Fitting a nanobody to an I36 peptidase inhibitor

How do you grip a surface made largely of aromatic rings, leucines and prolines? Nonpolar side chains can cover it, but tyrosine hydroxyls, backbone groups and an arginine lie among them, and burying polar groups without partners is costly. That is the problem posed by our target, a peptidase inhibitor of family I36 from Actinomycetes.

Here is the target: MASAPGASAAGSAASDEPWPPGNCPQGSFCVWPNWATIPDPAPTEPPSVVTNQDWTGKAPALTYYNYTSRNADLGYLYTLPDGSQRPNTFCVPAHQGNIFYLPVEVTKVTFRDSAC

And here is the starting nanobody: QLQLVESGGGLVQAGGSLRLSCTASGSNDDMGWFRQGPGKEREFVAVIRWDDGNTYYVDSVKGRFTISRDNAKNTLYLQMNSLKSEDTAVYYCAAGYDFSTINGLYWGKGTRVTVSS

In silico complex, binder last:
């Protein structure tokens, strides 16, 4: 496994994958409905989204990890205080992952060739 | 314009308790706490949902910290019990219409908590 600098939640970690990919297959973007414990590895439950190409759908989400060599835009539905939902999007760099601080519904993964 | 003002930080012995407060100038949003320890990146601690009052905590503080809010006073609280030296950090109040990622948040200036052994 190639070493990479990390999106560090907690540390000055070594040359390992910044977030251990867990059960996310190499080459895939993964989303889980369960929380990872930061800075710990991805959840041990099966991912609810596993994709190596652009994806559209609806999946509950608390953790994501981009185990691909490409940057990807992750689209999700955010719930406003009045209960309505609005879409939002952010870029997830290759070999990086994080948690959502609240449960959301991811709707789209779009791979890009450009930087985040 | 949302403004967040934290208070309640200080020096406390390990095993002790401390209560942080955060007063918001505007209402409407999910609110939560993050912290940044020495030489570390800012990490999520806890959040309370505006709409249903549900709370979520990072595992390292579950059972020890309690987040709550008083909507009449527009004030967020963090009750911290059984404090450990690893809880030493600057604690930041955060709020946002989209509290799902760090990019959607507004921040207070922080209040320092030091836990001595």

Nothing here comes from experiment, and every structure and binding effect is a computed prediction. Numbering runs sequentially along each chain and follows no antibody scheme. Residues belong to the nanobody unless marked as the target's.

At the start, framework residues Phe34, Phe44 and Val47 cover target Trp35, Tyr101 and Leu102 between them. In the third binding loop, CDR3, Asp98 hydrogen-bonds to target Tyr76 and Asn88, and Ser100 pairs its backbone with that of target Tyr101. Each variant is built on, and compared with, the best design so far, which we call the incumbent.

Variant 1. Tyr97→Asp + Thr101→Arg + Asn103→Glu scores far above the starting design. Tyr97 lay against target Leu80, whereas Asp97 forms a salt bridge with target Arg86. Arg101 keeps threonine's contacts with target Phe90 and Phe100 and also reaches target Tyr76, while position 103 has no steady partner before or after. Charge pairing and a long side chain lying across rings plausibly both help, though we cannot separate their effects. All three swaps carry forward.

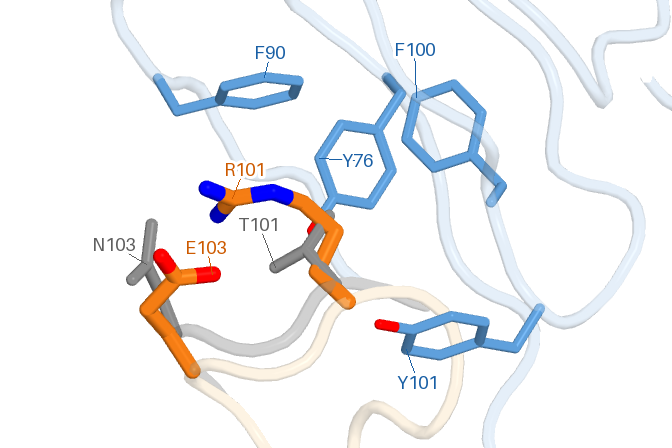
Thr101→Arg + Asn103→Glu with target Tyr76, Phe90, Phe100 and Tyr101; old side chains are gray, new ones orange and target residues blue. These views use one predicted model apiece and draw its polar contacts as dashes; the text goes by what most predictions agree on, which may be fewer bonds.

Variant 2. Asn28→Phe + Asp52→Gly + Asp97→Asn + Phe99→Pro is predicted to impair binding severely. Neutral Asn97 loses the salt bridge. Phe99 rested on target Tyr101 and Leu102, with a backbone hydrogen bond to target Tyr78, but proline, lacking both an aromatic ring and an amide hydrogen, only grazes the surface. The nanobody shifts, and Phe34 and Phe44 leave target Tyr101.

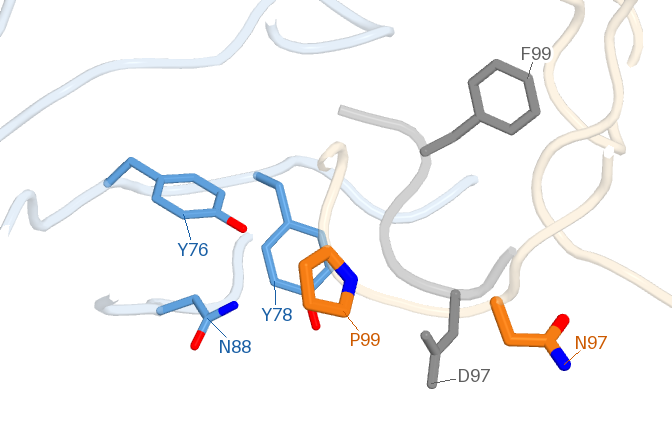
Phe99→Pro + Asp97→Asn with target Tyr76, Tyr78 and Asn88, the old binder laid onto the new pose.

Variant 3. With Asp97→Tyr + Phe99→Met + Arg101→Tyr, the modelled interaction gets much weaker. No reliable bound arrangement emerges, so we can reason only from what is removed: the charge facing target Arg86, the ring on target Tyr101 and Leu102, and the arginine spanning the aromatic patch.

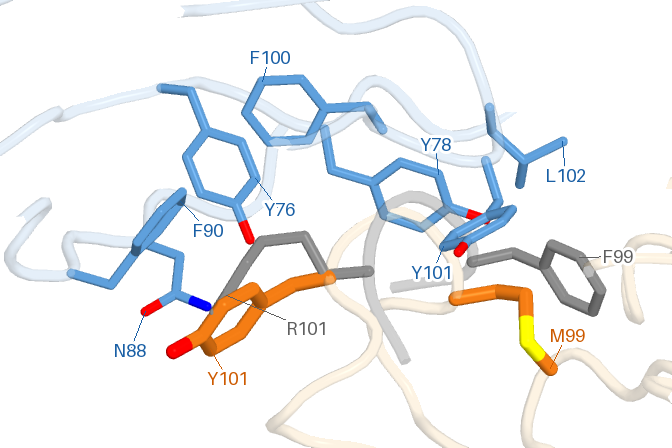
Arg101→Tyr + Phe99→Met with target Tyr76, Phe90, Phe100, Tyr101 and Leu102.

Variant 4. Val47→Ala + Ser100→Glu + Ile102→Val + Leu105→Met is expected to reduce affinity sharply. Val47 and Ile102, which touched target Leu102 and Tyr101 respectively, both shrink. Ser100 sat against target Tyr78 and Phe100, where a larger, charged glutamate may be hard to bury. The new complex is too uncertain to check that idea.

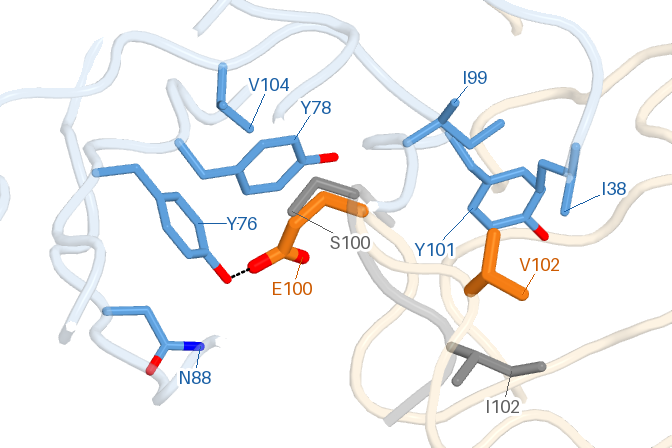
Ser100→Glu + Ile102→Val with target Tyr76, Tyr78 and Tyr101.

Variant 5. Tyr56→Asp + Asp97→Met + Ser100→Asp + Ile102→Asn scores far below the incumbent, and its placement is unresolved. Tyr56 had covered target Trp35, Leu102 and Pro103, and Ile102 had met target Tyr101. The chemistry looks mismatched in both directions, with polar groups offered to nonpolar surfaces and a nonpolar methionine offered to target Arg86.

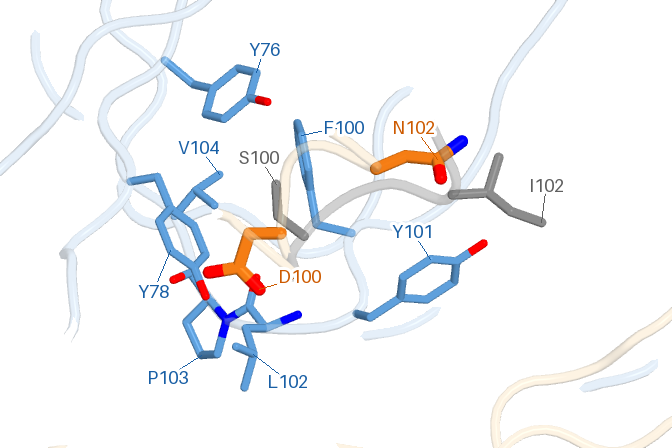
Ile102→Asn + Ser100→Asp with target Tyr78, Phe100 and Tyr101, the variant laid onto the earlier pose.

Variant 6. For Asn28→Phe + Asp29→Tyr + Asp51→Ser + Arg101→Pro, the modelled interaction weakens greatly. Ser51 still meets target Pro81, and positions 28 and 29 remain peripheral. Pro101 keeps target Phe100 but lets go of target Tyr76 and Phe90. As the pose moves, the Asp97 salt bridge breaks, as do hydrogen bonds from Arg49 and Asp98 to target Thr79 and Tyr76. Proline's constrained backbone may be distorting CDR3.

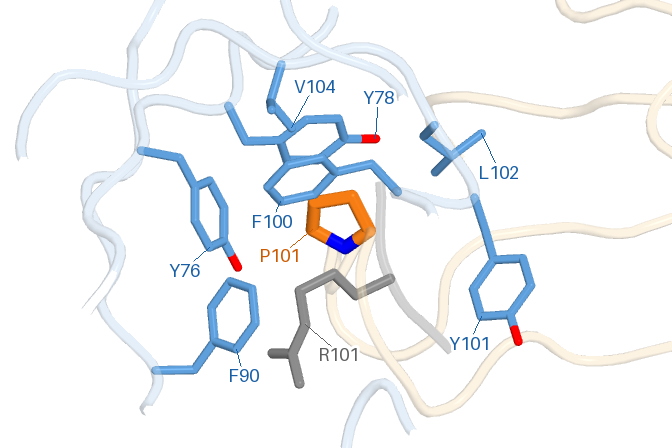
Arg101→Pro with target Tyr76, Phe90 and Phe100.

Variant 7. Asp30→Gly + Asp98→Ser + Ile102→Arg is predicted to impair binding heavily, leaving no trustworthy pose. In the incumbent, Asp30 hydrogen-bonds to target Tyr78, and Asp98 engages target Tyr76, Asn88 and Arg86. Glycine and serine probably cannot sustain that polar network, while arginine brings a charge to where isoleucine lay on target Tyr101.

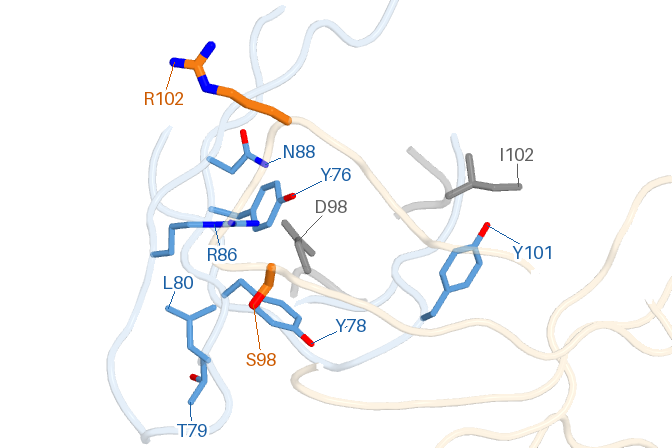
Asp98→Ser + Ile102→Arg with target Tyr76, Arg86, Asn88 and Tyr101, the variant laid onto the earlier pose.

Variant 8. Asp30→Phe + Asp51→Thr + Ser100→Asp is expected to reduce affinity greatly. The new contacts are uncertain, but phenylalanine's side chain cannot replace the hydrogen bond from Asp30 to target Tyr78. Position 100 again receives a carboxylate, which would probably have to shed water to fit among the target's rings.

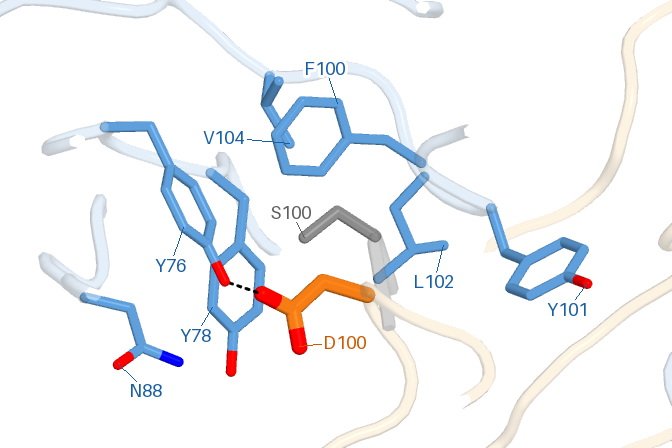
Ser100→Asp with target Tyr76, Tyr78, Phe100 and Tyr101.

Variant 9. Asp51→Ser + Asp97→Asn + Phe99→Pro scores far below the incumbent. It repeats two swaps from variant 2, this time without a dependable pose. Losing the charge that faces target Arg86 along with the ring on target Tyr101 and Leu102 is a likely common cause.

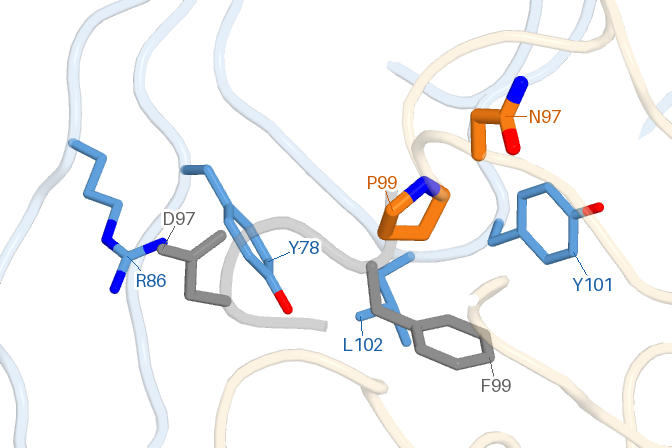
Phe99→Pro + Asp97→Asn with target Tyr78, Arg86, Tyr101 and Leu102.

Variant 10. Asn28→Phe + Arg49→Tyr + Asp98→Gln + Phe99→Met makes the modelled interaction much weaker. Gone are the arginine that bonded to the backbone of target Thr79, an acid paired with target Arg86, and the ring at position 99. Any of these could matter, and the complex is too poorly defined to say which.

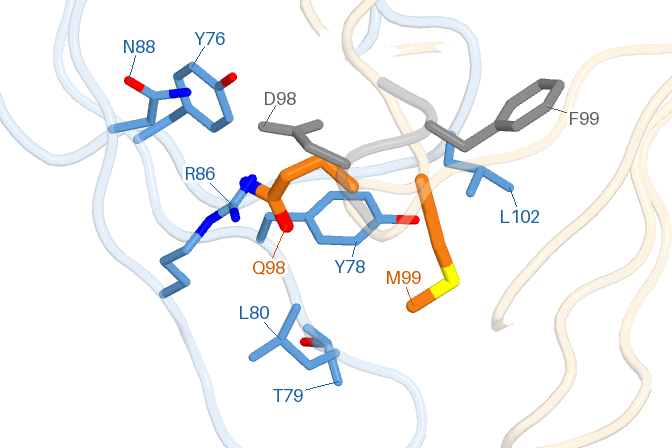
Asp98→Gln + Phe99→Met with target Tyr76, Tyr78, Arg86 and Asn88, the variant laid onto the earlier pose.

Variant 11. Arg49→Tyr + Arg101→Ser + Ile102→Met is predicted to impair binding severely, and no clear docking results. Arg49 is again replaced, and serine is probably too short to span target Tyr76, Phe90 and Phe100. Flexible methionine may also sit less snugly on target Tyr101 than branched isoleucine did.

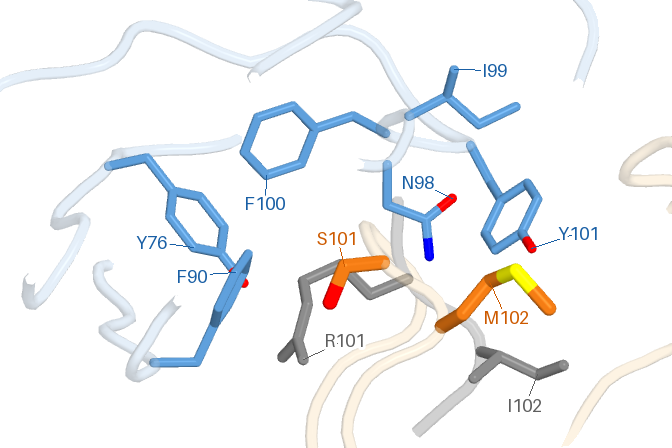
Arg101→Ser + Ile102→Met with target Tyr76, Phe90, Phe100 and Tyr101.

Variant 12. Asn28→Phe + Asp29→Tyr + Asp51→Ser + Ser100→Ala is expected to enhance affinity. The contacts hardly explain why. Positions 28 and 29 still only brush target Pro81, Ser51 rests on it as aspartate did, and Arg49 moves its hydrogen bond from the backbone of target Thr79 to that of target Pro103. Ala100 retains serine's packing against target Tyr78 and Phe100 and its backbone pairing with target Tyr101. Serine had lost its bond to target Tyr76 in variant 1, so removing an unpartnered hydroxyl may help, though that swap is never tested alone. The other three also appeared in variant 6, which points to Pro101 as the trouble there. All four join the incumbent.

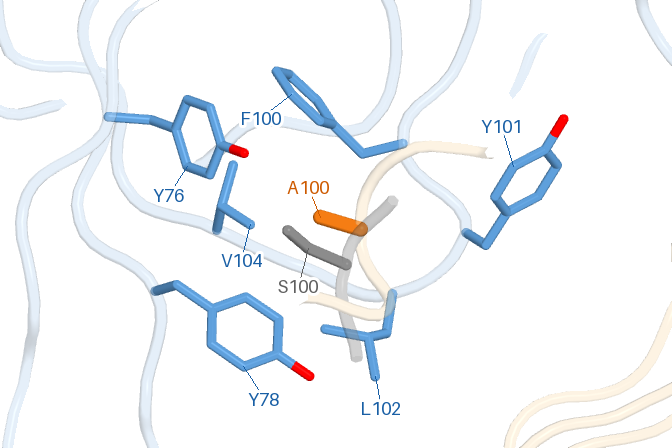
Ser100→Ala with target Tyr76, Tyr78, Phe100 and Tyr101.

Variant 13. Asp52→Ser + Asn54→Ile + Asp97→Arg + Gly104→Ala scores far below the new incumbent. Asp97 held target Arg86 by a salt bridge and a backbone hydrogen bond, whereas Arg97 merely skims target Tyr78, and the nanobody shifts. The other swapped positions have no steady partners, so repulsion between the arginines is a natural suspect.

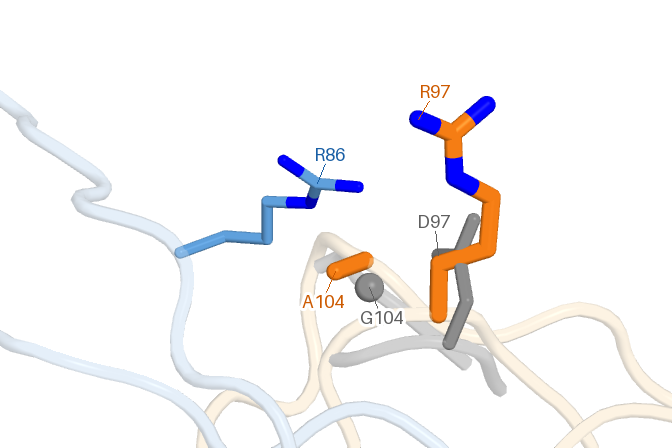
Asp97→Arg + Gly104→Ala with target Arg86.

Variant 14. With Tyr29→Arg + Val47→Ile + Ala100→Tyr + Arg101→Lys, the modelled interaction becomes far weaker and its geometry uncertain. Tyrosine may not fit where alanine tucked against target Tyr78 and Phe100. Lysine keeps the charge at 101 but lacks arginine's flat guanidinium group, which suits aromatic neighbours.

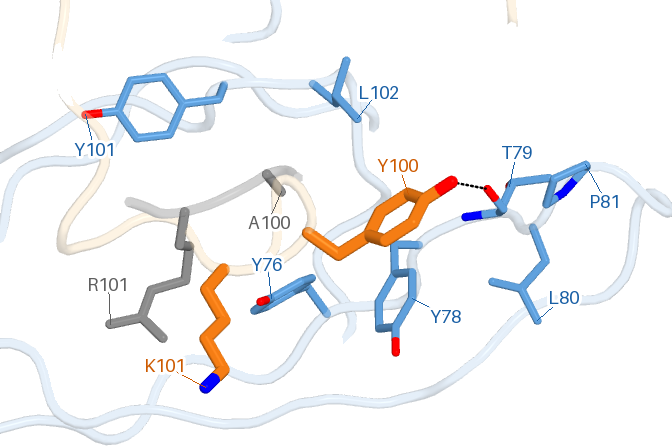
Ala100→Tyr + Arg101→Lys with target Tyr76, Tyr78 and Tyr101.

Variant 15. Val47→Leu + Arg49→Trp + Phe99→Trp is expected to reduce affinity sharply. Val47 and Phe99 both touched target Leu102, and Arg49 bonded to the backbone of target Pro103 next door. Added bulk around this one stretch may crowd it, although there is no credible pose to confirm that.

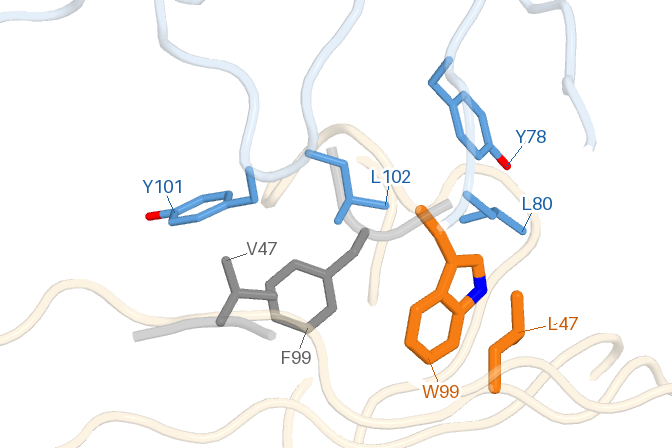
Phe99→Trp + Val47→Leu with target Tyr78, Leu80, Tyr101 and Leu102.

Variant 16. Val47→Pro + Asp97→Gly + Arg101→Ser is predicted to impair binding greatly. Pro47 still meets target Leu102, but Gly97 gives up the salt bridge, and Ser101 makes only glancing contact with target Tyr76 and Tyr101. Ala100 trades target Phe100 for target Tyr76. A new contact between Tyr29 and target Leu80 apparently cannot compensate.

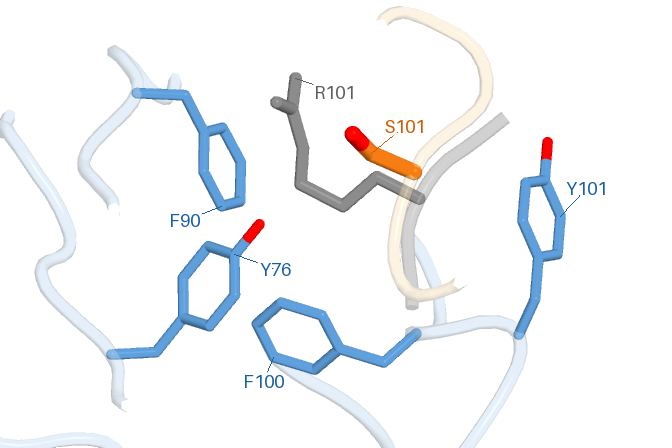
Arg101→Ser with target Tyr76, Phe90, Phe100 and Tyr101.

Variant 17. Asp52→Ser + Asp97→Asn + Phe99→Pro + Gly104→Ser scores below the incumbent. Asn97 releases target Arg86, while Pro99 makes a backbone hydrogen bond to target Tyr76 in place of target Tyr78 and loses phenylalanine's packing. In the shifted pose, Asp30 and Arg49 find new contacts, but Phe34 and Phe44 come off target Tyr101, much as in variant 2.

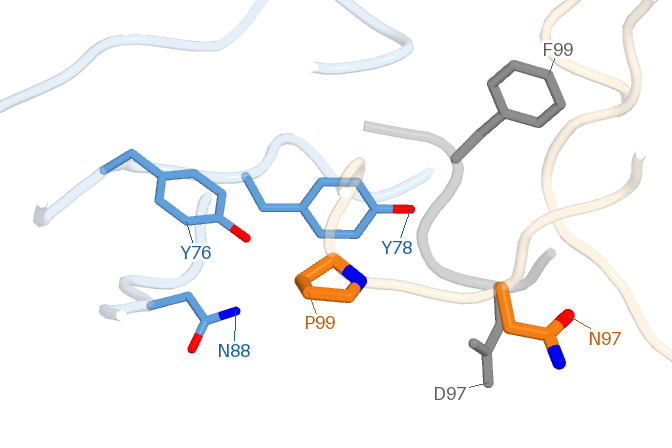
Phe99→Pro + Asp97→Asn with target Tyr76, Tyr78 and Asn88, the old binder laid onto the new pose.

The best design overall is variant 12, carrying Asn28→Phe + Asp29→Tyr + Asp51→Ser + Tyr97→Asp + Ser100→Ala + Thr101→Arg + Asn103→Glu. It scores far above the start, and its interface is predicted with moderate confidence.

Here is its sequence: QLQLVESGGGLVQAGGSLRLSCTASGSFYDMGWFRQGPGKEREFVAVIRWSDGNTYYVDSVKGRFTISRDNAKNTLYLQMNSLKSEDTAVYYCAAGDDFARIEGLYWGKGTRVTVSS

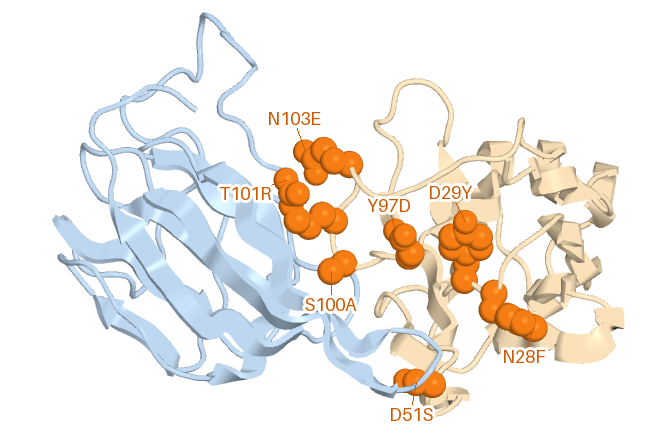
The final complex, with the target pale blue, the binder pale orange and side chains that differ from the start as orange spheres.

So what does this target want? Swaps always came in groups, so preferences at single positions are inferences. The predictions favor a CDR3 with aspartate at 97 for target Arg86 and at 98 for target Tyr76 and Asn88, followed by phenylalanine at 99 on target Tyr101 and Leu102. They favor a small, neutral residue at 100, where the backbones pair, arginine at 101 across target Tyr76, Phe90 and Phe100, and isoleucine at 102 on target Tyr101. Around that loop, Phe34, Phe44, Val47, Trp50 and Tyr56 supply nonpolar cover, while Asp30 and Arg49 supply hydrogen bonds.

The predictions disfavor combinations that remove either CDR3 aspartate, put proline at 99 or 101, shorten Arg101, bring charge or bulk to 100, or add bulk around target Leu102. They lean toward a binder that fits closely against the target's rings and gives the polar groups among them a partner.